Side-chain substitutions in a minibinder against a VapC family toxin

The target is a type II toxin-antitoxin system VapC family toxin from a Chloroflexota bacterium.

Target sequence: MTEIPARVIDASVAGAIVFREPRRPEALSLVRRVRIFAPNLLPYELVSIARTKTVREPDTAADVALFLSTALDEIDVILVPVDFSETLRLALETGLSTYDASYLFVSLMLDAPLVTFDNRLKQAHDALA

Starting minibinder sequence: MSEFIKLLKEFAKEKLGLDLDSISEEELEEFERNYYTNPLEQFKKIFEKLGVPLTLEDFRITNRGFNKFIREEEKR

Modelled complex:
Amino acid sequence: MTEIPARVIDASVAGAIVFREPRRPEALSLVRRVRIFAPNLLPYELVSIARTKTVREPDTAADVALFLSTALDEIDVILVPVDFSETLRLALETGLSTYDASYLFVSLMLDAPLVTFDNRLKQAHDALA
Amino acid sequence: MSEFIKLLKEFAKEKLGLDLDSISEEELEEFERNYYTNPLEQFKKIFEKLGVPLTLEDFRITNRGFNKFIREEEKR
Repeated sequence: MTEIPARVIDASVAGAIVFREPRRPEALSLVRRVRIFAPNLLPYELVSIARTKTVREPDTAADVALFLSTALDEIDVILVPVDFSETLRLALETGLSTYDASYLFVSLMLDAPLVTFDNRLKQAHDALA
Repeated sequence: MSEFIKLLKEFAKEKLGLDLDSISEEELEEFERNYYTNPLEQFKKIFEKLGVPLTLEDFRITNRGFNKFIREEEKR
């Protein structure tokens, strides 16, 4: 039976890796030698981040598109569905957005630590873990 | 029958007081296939068939118990 630890990542960590943000080295170290999980939402959030970066800095558009096109190859993430009613209940309980609550749901369901650069999401996870 | 399904049946009987013999082999095989990525849904399907509701909170207690049960059997 494998003992490789599981981690859940959110868009802040995935985005840092994919788009070569300043915290990329920290993000890579946090997910080294682990099984990486995320809700099915994650790829759509990466596309949204790519759009925002392109709009803010149009000269980076070619790089952003390239990084997005290789995102799934770079991050070997296992995408999992969320329970809609439990995710809603978590969002209402914590005050998180439903998107952030999706990451919290996966972390609680799999009993896997949540890796995030978002302090509000981290605090919600720590209160419920 | 796989060792996983055998342990699941034993866990349910010994720790939960639930008899999984009424659950078909195909359903238990589906549970085993999907447990790693969606354990809540797998436990919900079985509990629903037995008429027992399952919240995320109750599931987490149940699943932690199941993982502990598996680890203890591996040490024997």

All structures and outcomes described here are computational predictions, not measurements.

The F59V mutant is expected to bind more weakly than the starting design, which remains the running best. F59, in the binder's fourth helix, rests against target M109, a favorable kind of pairing between an aromatic ring and a sulfur-bearing side chain. With valine the binder cannot be placed reliably on the target, so the new contacts are unknown. A short, branched side chain may be unable to fill the space the ring occupies.

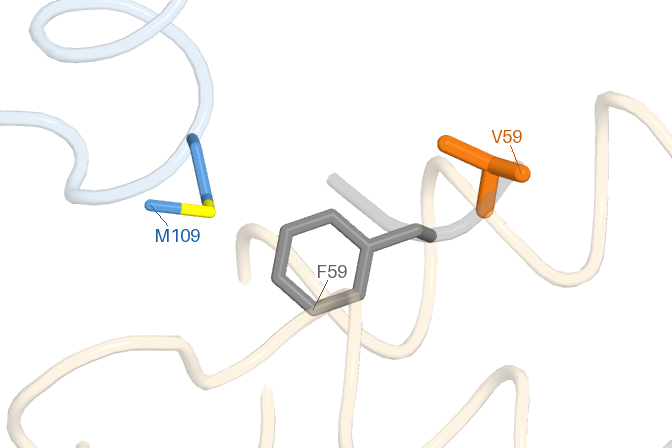
F59V is laid onto the earlier design's pose beside target M109, with the old side chain in gray, the new one in orange and the target residue in blue. Only one of the repeated predictions is pictured each time, with dashes for its possible hydrogen bonds; a bond that most other predictions lack is treated as absent in the text.

Following N63E, the complex shows impaired binding in the prediction, and the substitution is dropped. N63, also in the binder's fourth helix, only grazes target M109, and the glutamate mutant has no well-defined docking position. So faint a contact does not explain the loss, although a new negative charge near target D111 could be unfavorable.

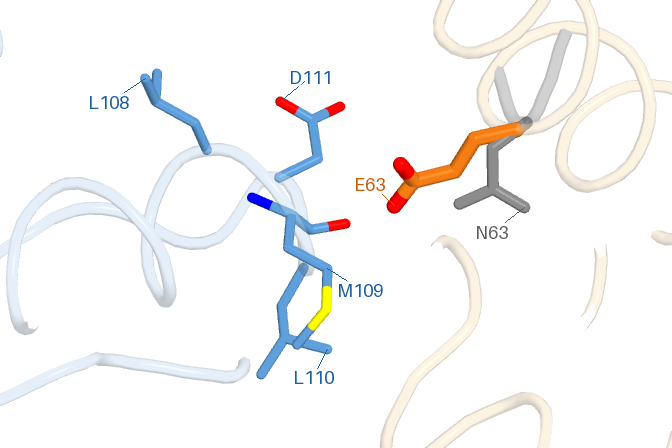
N63E is laid onto the earlier design's pose, with target L108, M109, L110 and D111.

If N38I is applied to the binder, predicted binding goes down, so asparagine stays. N38 lies in the loop between the binder's second and third helices, in marginal contact with target P81 and M109. Isoleucine might seem suited to these nonpolar neighbors, but the mutant's placement is uncertain. Asparagine often supports turns and helix starts, so its value here may lie in shaping the binder.

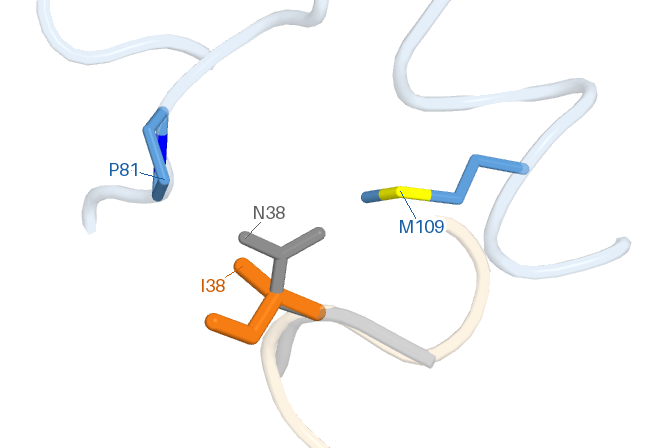
N38I is superimposed on the earlier design's pose near target P81 and M109.

The R64Y mutant is predicted to bind more weakly than the running best and is set aside. R64, in the binder's fourth helix, forms a salt bridge with target D111. No dependable arrangement of the complex emerges with tyrosine. The likely cost is the removal of a positive charge facing the target's carboxylate.

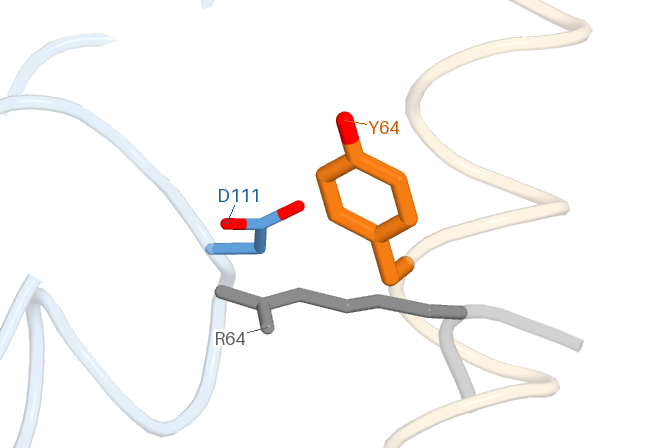
R64Y is shown with target D111.

Following R64K, modelled binding is essentially unchanged, and the running best keeps its arginine. Lysine makes only glancing contact with target D111 in place of the salt bridge, yet it does not suffer as tyrosine does. Together the two mutants suggest that a positive charge near this aspartate matters more than the exact geometry of the ion pair.

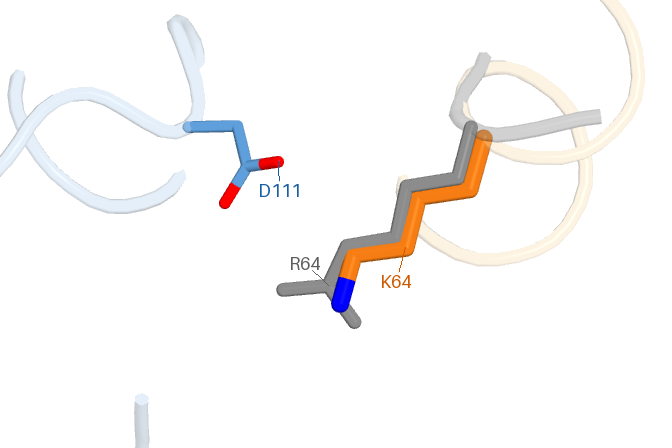
R64K is shown with target D111.

If L40Y is applied to the binder, predicted binding goes up, and this mutant becomes the running best. In the binder's third helix, L40 lies against target D83, F105 and M109. Tyrosine keeps those partners and also reaches target E86. Its broad ring probably covers this patch more fully, offering a flat face to the target's phenylalanine and methionine and extending toward the acidic residues beside them.

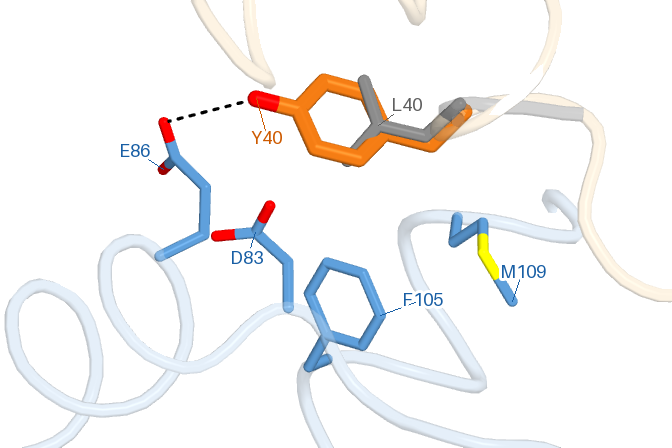
L40Y is shown among target D83, E86, F105 and M109.

The F59M mutant is expected to bind far more weakly than the running best, so phenylalanine is retained. The ring at binder position 59 sits against target M109, whereas the methionine mutant yields no trustworthy picture of the interface. Methionine is hydrophobic and fairly large, but also flexible and narrow. Read alongside valine, it suggests that the position needs the shape of a ring as well as nonpolar character.

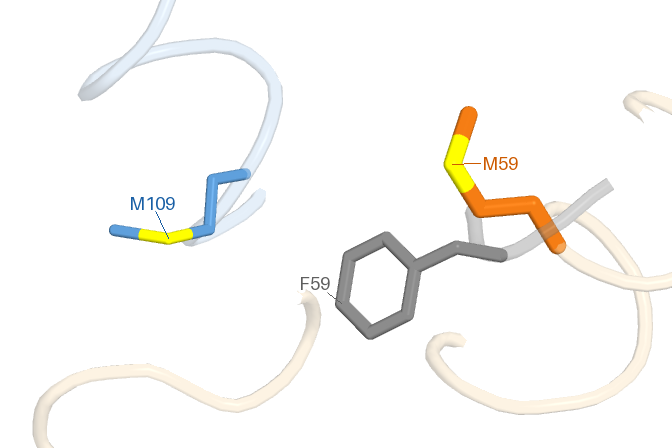
F59M is laid onto the earlier design's pose next to target M109.

Following Y36L, the complex shows greatly improved binding in the prediction, and L36 joins Y40 in the running best. Y36, in the binder's second helix, only brushes target F37 and L110. Leucine touches these and target R35 just as lightly. Elsewhere, binder N38 settles against target P81, while binder R60 loses its hydrogen bond to the backbone of target L128. These small shifts do not account for so large a gain. One possibility is that the bulky tyrosine hinders the seating of this helix and the adjoining loop.

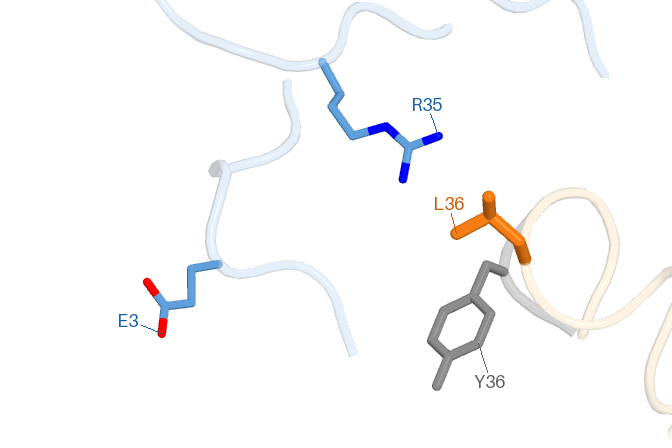
Y36L is shown with target E3 and R35.

If F4V is applied to the binder, computed binding falls, and the substitution is not kept. Position 4 belongs to the binder's first helix, and neither side chain has a lasting contact with the target. Even so, binder T37 loses its contact with target V80, and binder L56 its contact with target M109. The effect appears indirect: the phenylalanine may support the fold that holds the interface residues in position.

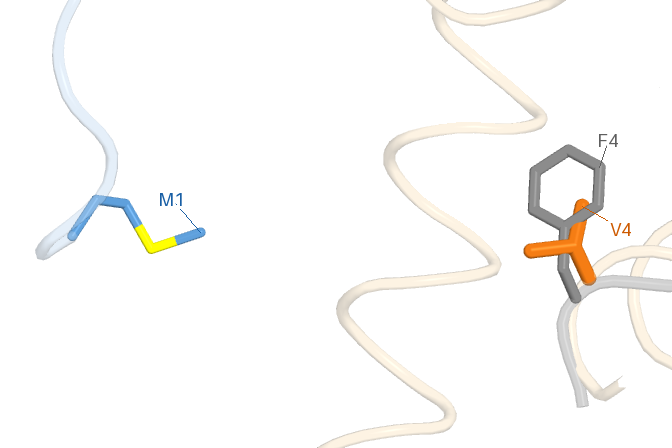
F4V is shown with target M1.

The Y40K mutant is predicted to bind much more weakly than the running best and is discarded. Binder Y40 spans target D83, E86, F105 and M109, and with lysine in its place the binding mode becomes uncertain. The acidic neighbors might seem to invite a positive charge, but any such attraction apparently cannot replace a ring lying against the nonpolar part of the patch.

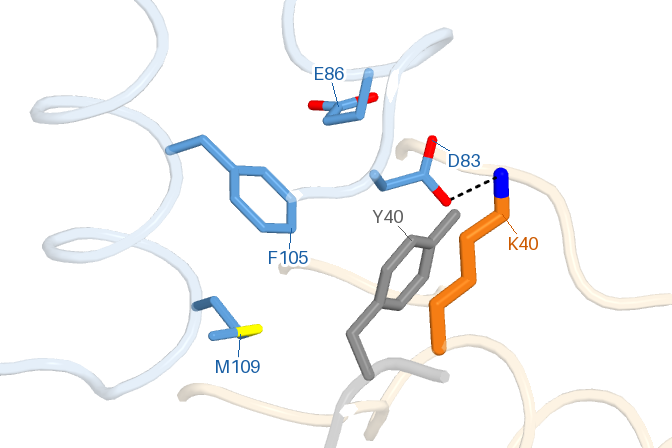
Y40K is shown among target D83, E86, F105 and M109.

Following L36Q, predicted binding is about the same, and leucine stays in the running best. Glutamine makes the same faint contacts with target R35, F37 and L110, although binder N38 no longer rests on target P81. Since a polar side chain serves about as well as a nonpolar one, the gain from Y36L probably owes more to removing tyrosine than to adding leucine. The contact with target P81 also seems dispensable.

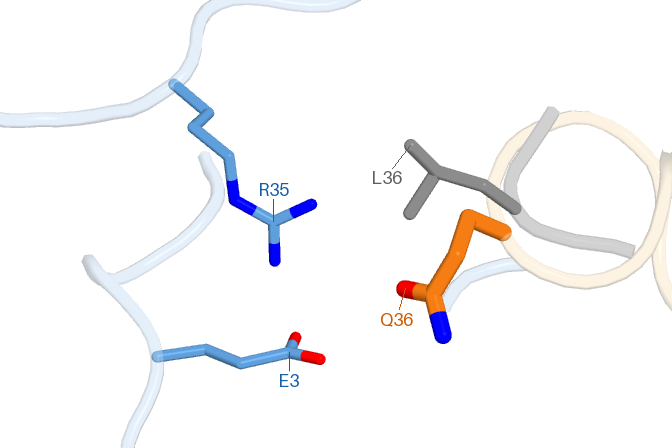
L36Q is shown with target E3 and R35.

If Y40F is applied to the binder, modelled binding stays flat, and tyrosine is carried forward. Phenylalanine meets the same target residues, D83, E86, F105 and M109. The two side chains differ only by a hydroxyl group, so the comparison points to the aromatic ring as the source of tyrosine's advantage over leucine.

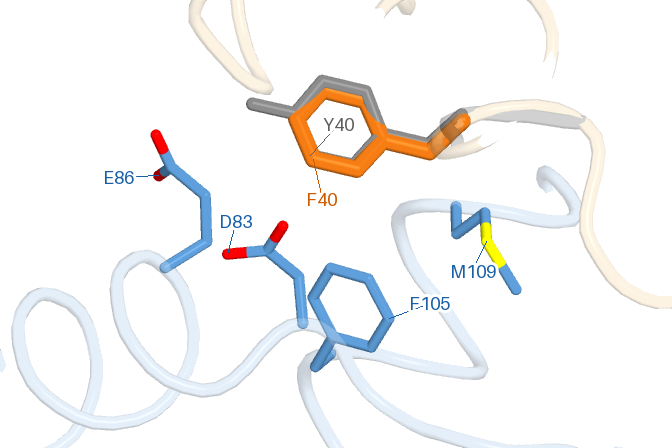
Y40F is shown among target D83, E86, F105 and M109.

The L56F mutant is expected to bind more strongly than the running best and takes its place, carrying L36 and Y40 with it. L56, in the binder's fourth helix, contacts target E86, F105, L108 and M109 and makes a backbone hydrogen bond to that glutamate. Phenylalanine keeps the same neighbors without the hydrogen bond. Binder L36 now lies firmly against target F37, and binder R64 against target D111. Meanwhile binder R60 gives up a hydrogen bond to the backbone of target L108 and a salt bridge that it makes with target D111 in the preceding design. A fuller fit of the ring against this largely hydrophobic surface, together with the closer packing elsewhere, plausibly outweighs the lost polar interactions.

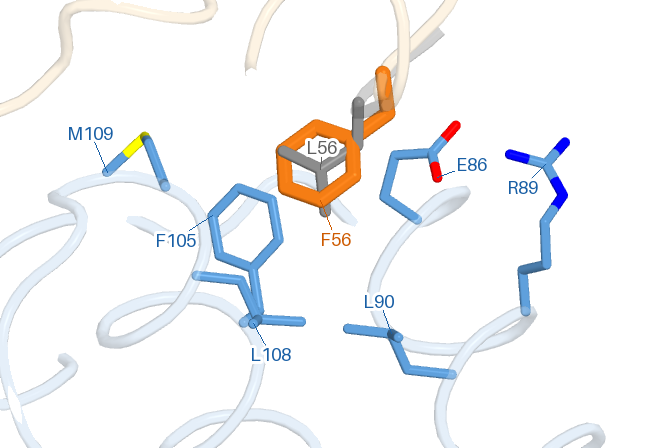
L56F is shown with target E86, R89, L90, F105, L108 and M109.

Following F59A, the complex shows severely impaired binding in the prediction, and the running best stands. Alanine still touches target M109, as phenylalanine does, and binder N63 now leans on that methionine and hydrogen-bonds to its backbone. These additions do not rescue the mutant, probably because a methyl group buries much less surface than a ring. Keeping a contact partner is not the same as keeping the quality of the contact.

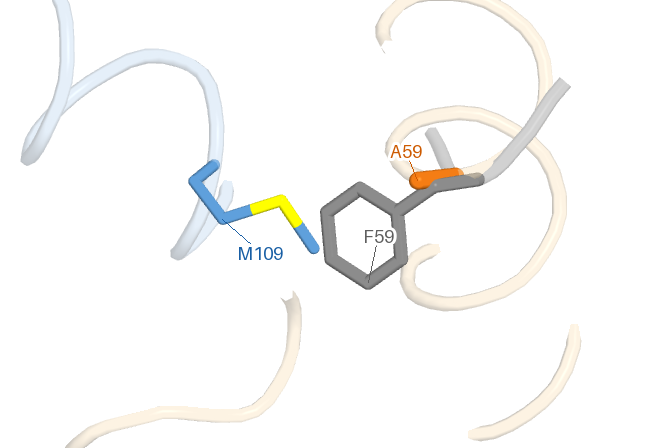
F59A is shown beside target M109.

If F59V is applied to the binder now that it carries L36, Y40 and F56, predicted binding drops sharply, and phenylalanine again stays. The running best holds the ring against target M109, while the valine mutant again lacks a reliable placement. The gains at other positions have evidently not made this ring expendable.

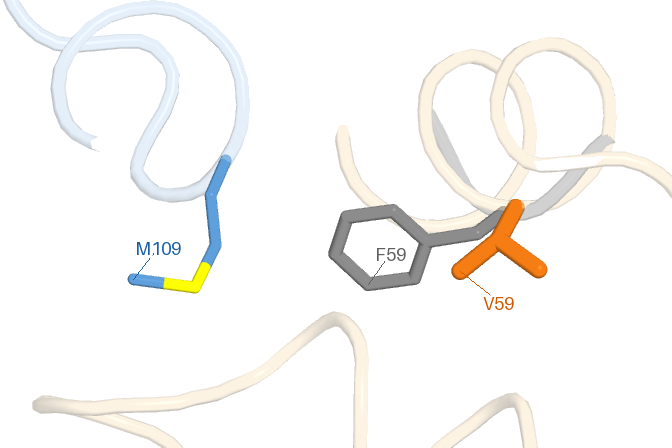
F59V is shown beside target M109.

The R60K mutant is predicted to bind more weakly than the running best and is not adopted. R60, in the binder's fourth helix, lies along target L108, which lysine scarcely reaches. Both side chains are positively charged, so the difference probably comes from arginine's greater length and broad, flat guanidinium group. The same exchange is tolerated at binder position 64, where the partner is an aspartate, which shows how the effect of a conservative substitution depends on its surroundings.

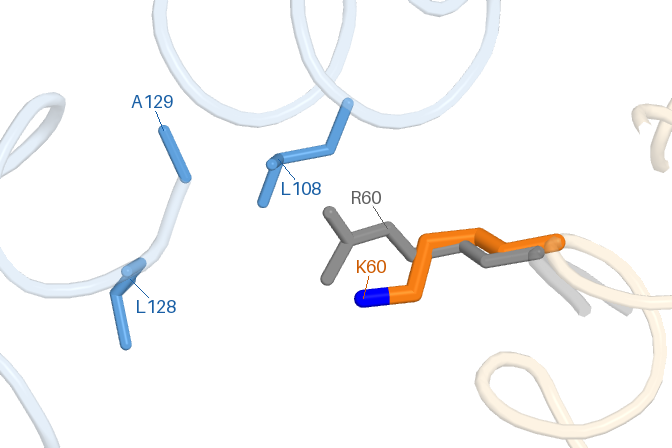
R60K is shown with target L108, L128 and A129.

Following Y40V, computed binding is greatly impaired, and tyrosine is retained. Of the target residues that binder Y40 covers, valine keeps only M109, losing D83, E86 and F105. Binder E41 also ceases to sit near the like charge of target D83, but any relief from that repulsion does not make up the loss. Valine appears too short to span the patch, consistent with the advantage of both aromatic residues over leucine.

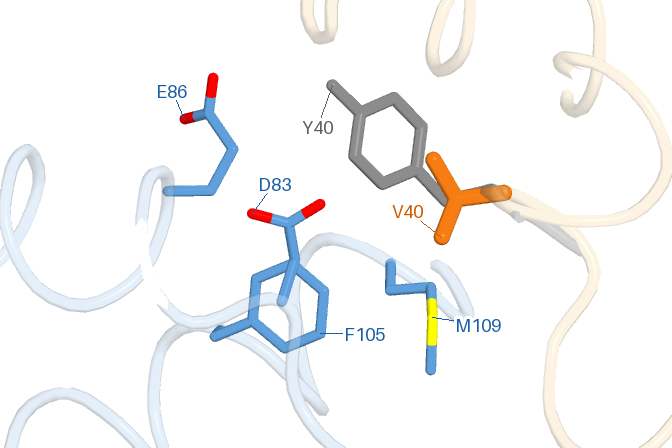
Y40V is shown among target D83, E86, F105 and M109.

The best design overall combines Y36L, L40Y and L56F. It is predicted to bind far better than the starting design, and its interface is modelled with confidence.

Final minibinder sequence: MSEFIKLLKEFAKEKLGLDLDSISEEELEEFERNYLTNPYEQFKKIFEKLGVPLTFEDFRITNRGFNKFIREEEKR

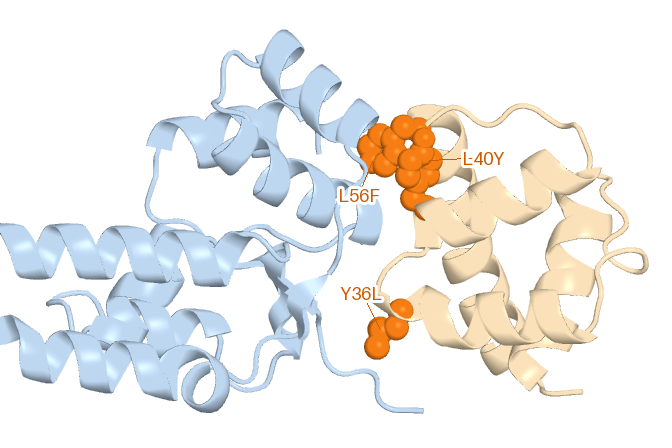
The whole final complex is shown with the target in pale blue, the binder in pale orange and the side chains changed by Y36L, L40Y and L56F as orange spheres.

The predictions favor a binder that covers the target's hydrophobic patch of F105, L108 and M109 with aromatic rings from binder positions 40, 56 and 59. Position 40 accepts tyrosine or phenylalanine, position 56 does better with phenylalanine than leucine, and position 59 prefers phenylalanine to every replacement tried. Around these, the favored binder residues are arginine at 60, lying against target L108, and arginine or lysine at 64, near target D111. In the final complex, binder T37 also meets target V80, binder P39 meets target M109 and L110, and binder K44 forms a salt bridge with target D83, although no substitution tests these positions.

The predictions also favor leucine or glutamine over tyrosine at binder position 36, where the ring seems to be a burden. The changes to avoid in the binder are small or flexible replacements for the rings at 40 and 59, lysine at 60, loss of the positive charge at 64, glutamate at 63 and isoleucine at 38. Binder F4 is best kept as well, since shrinking it to valine weakens predicted binding even though it has no stable contact with the target.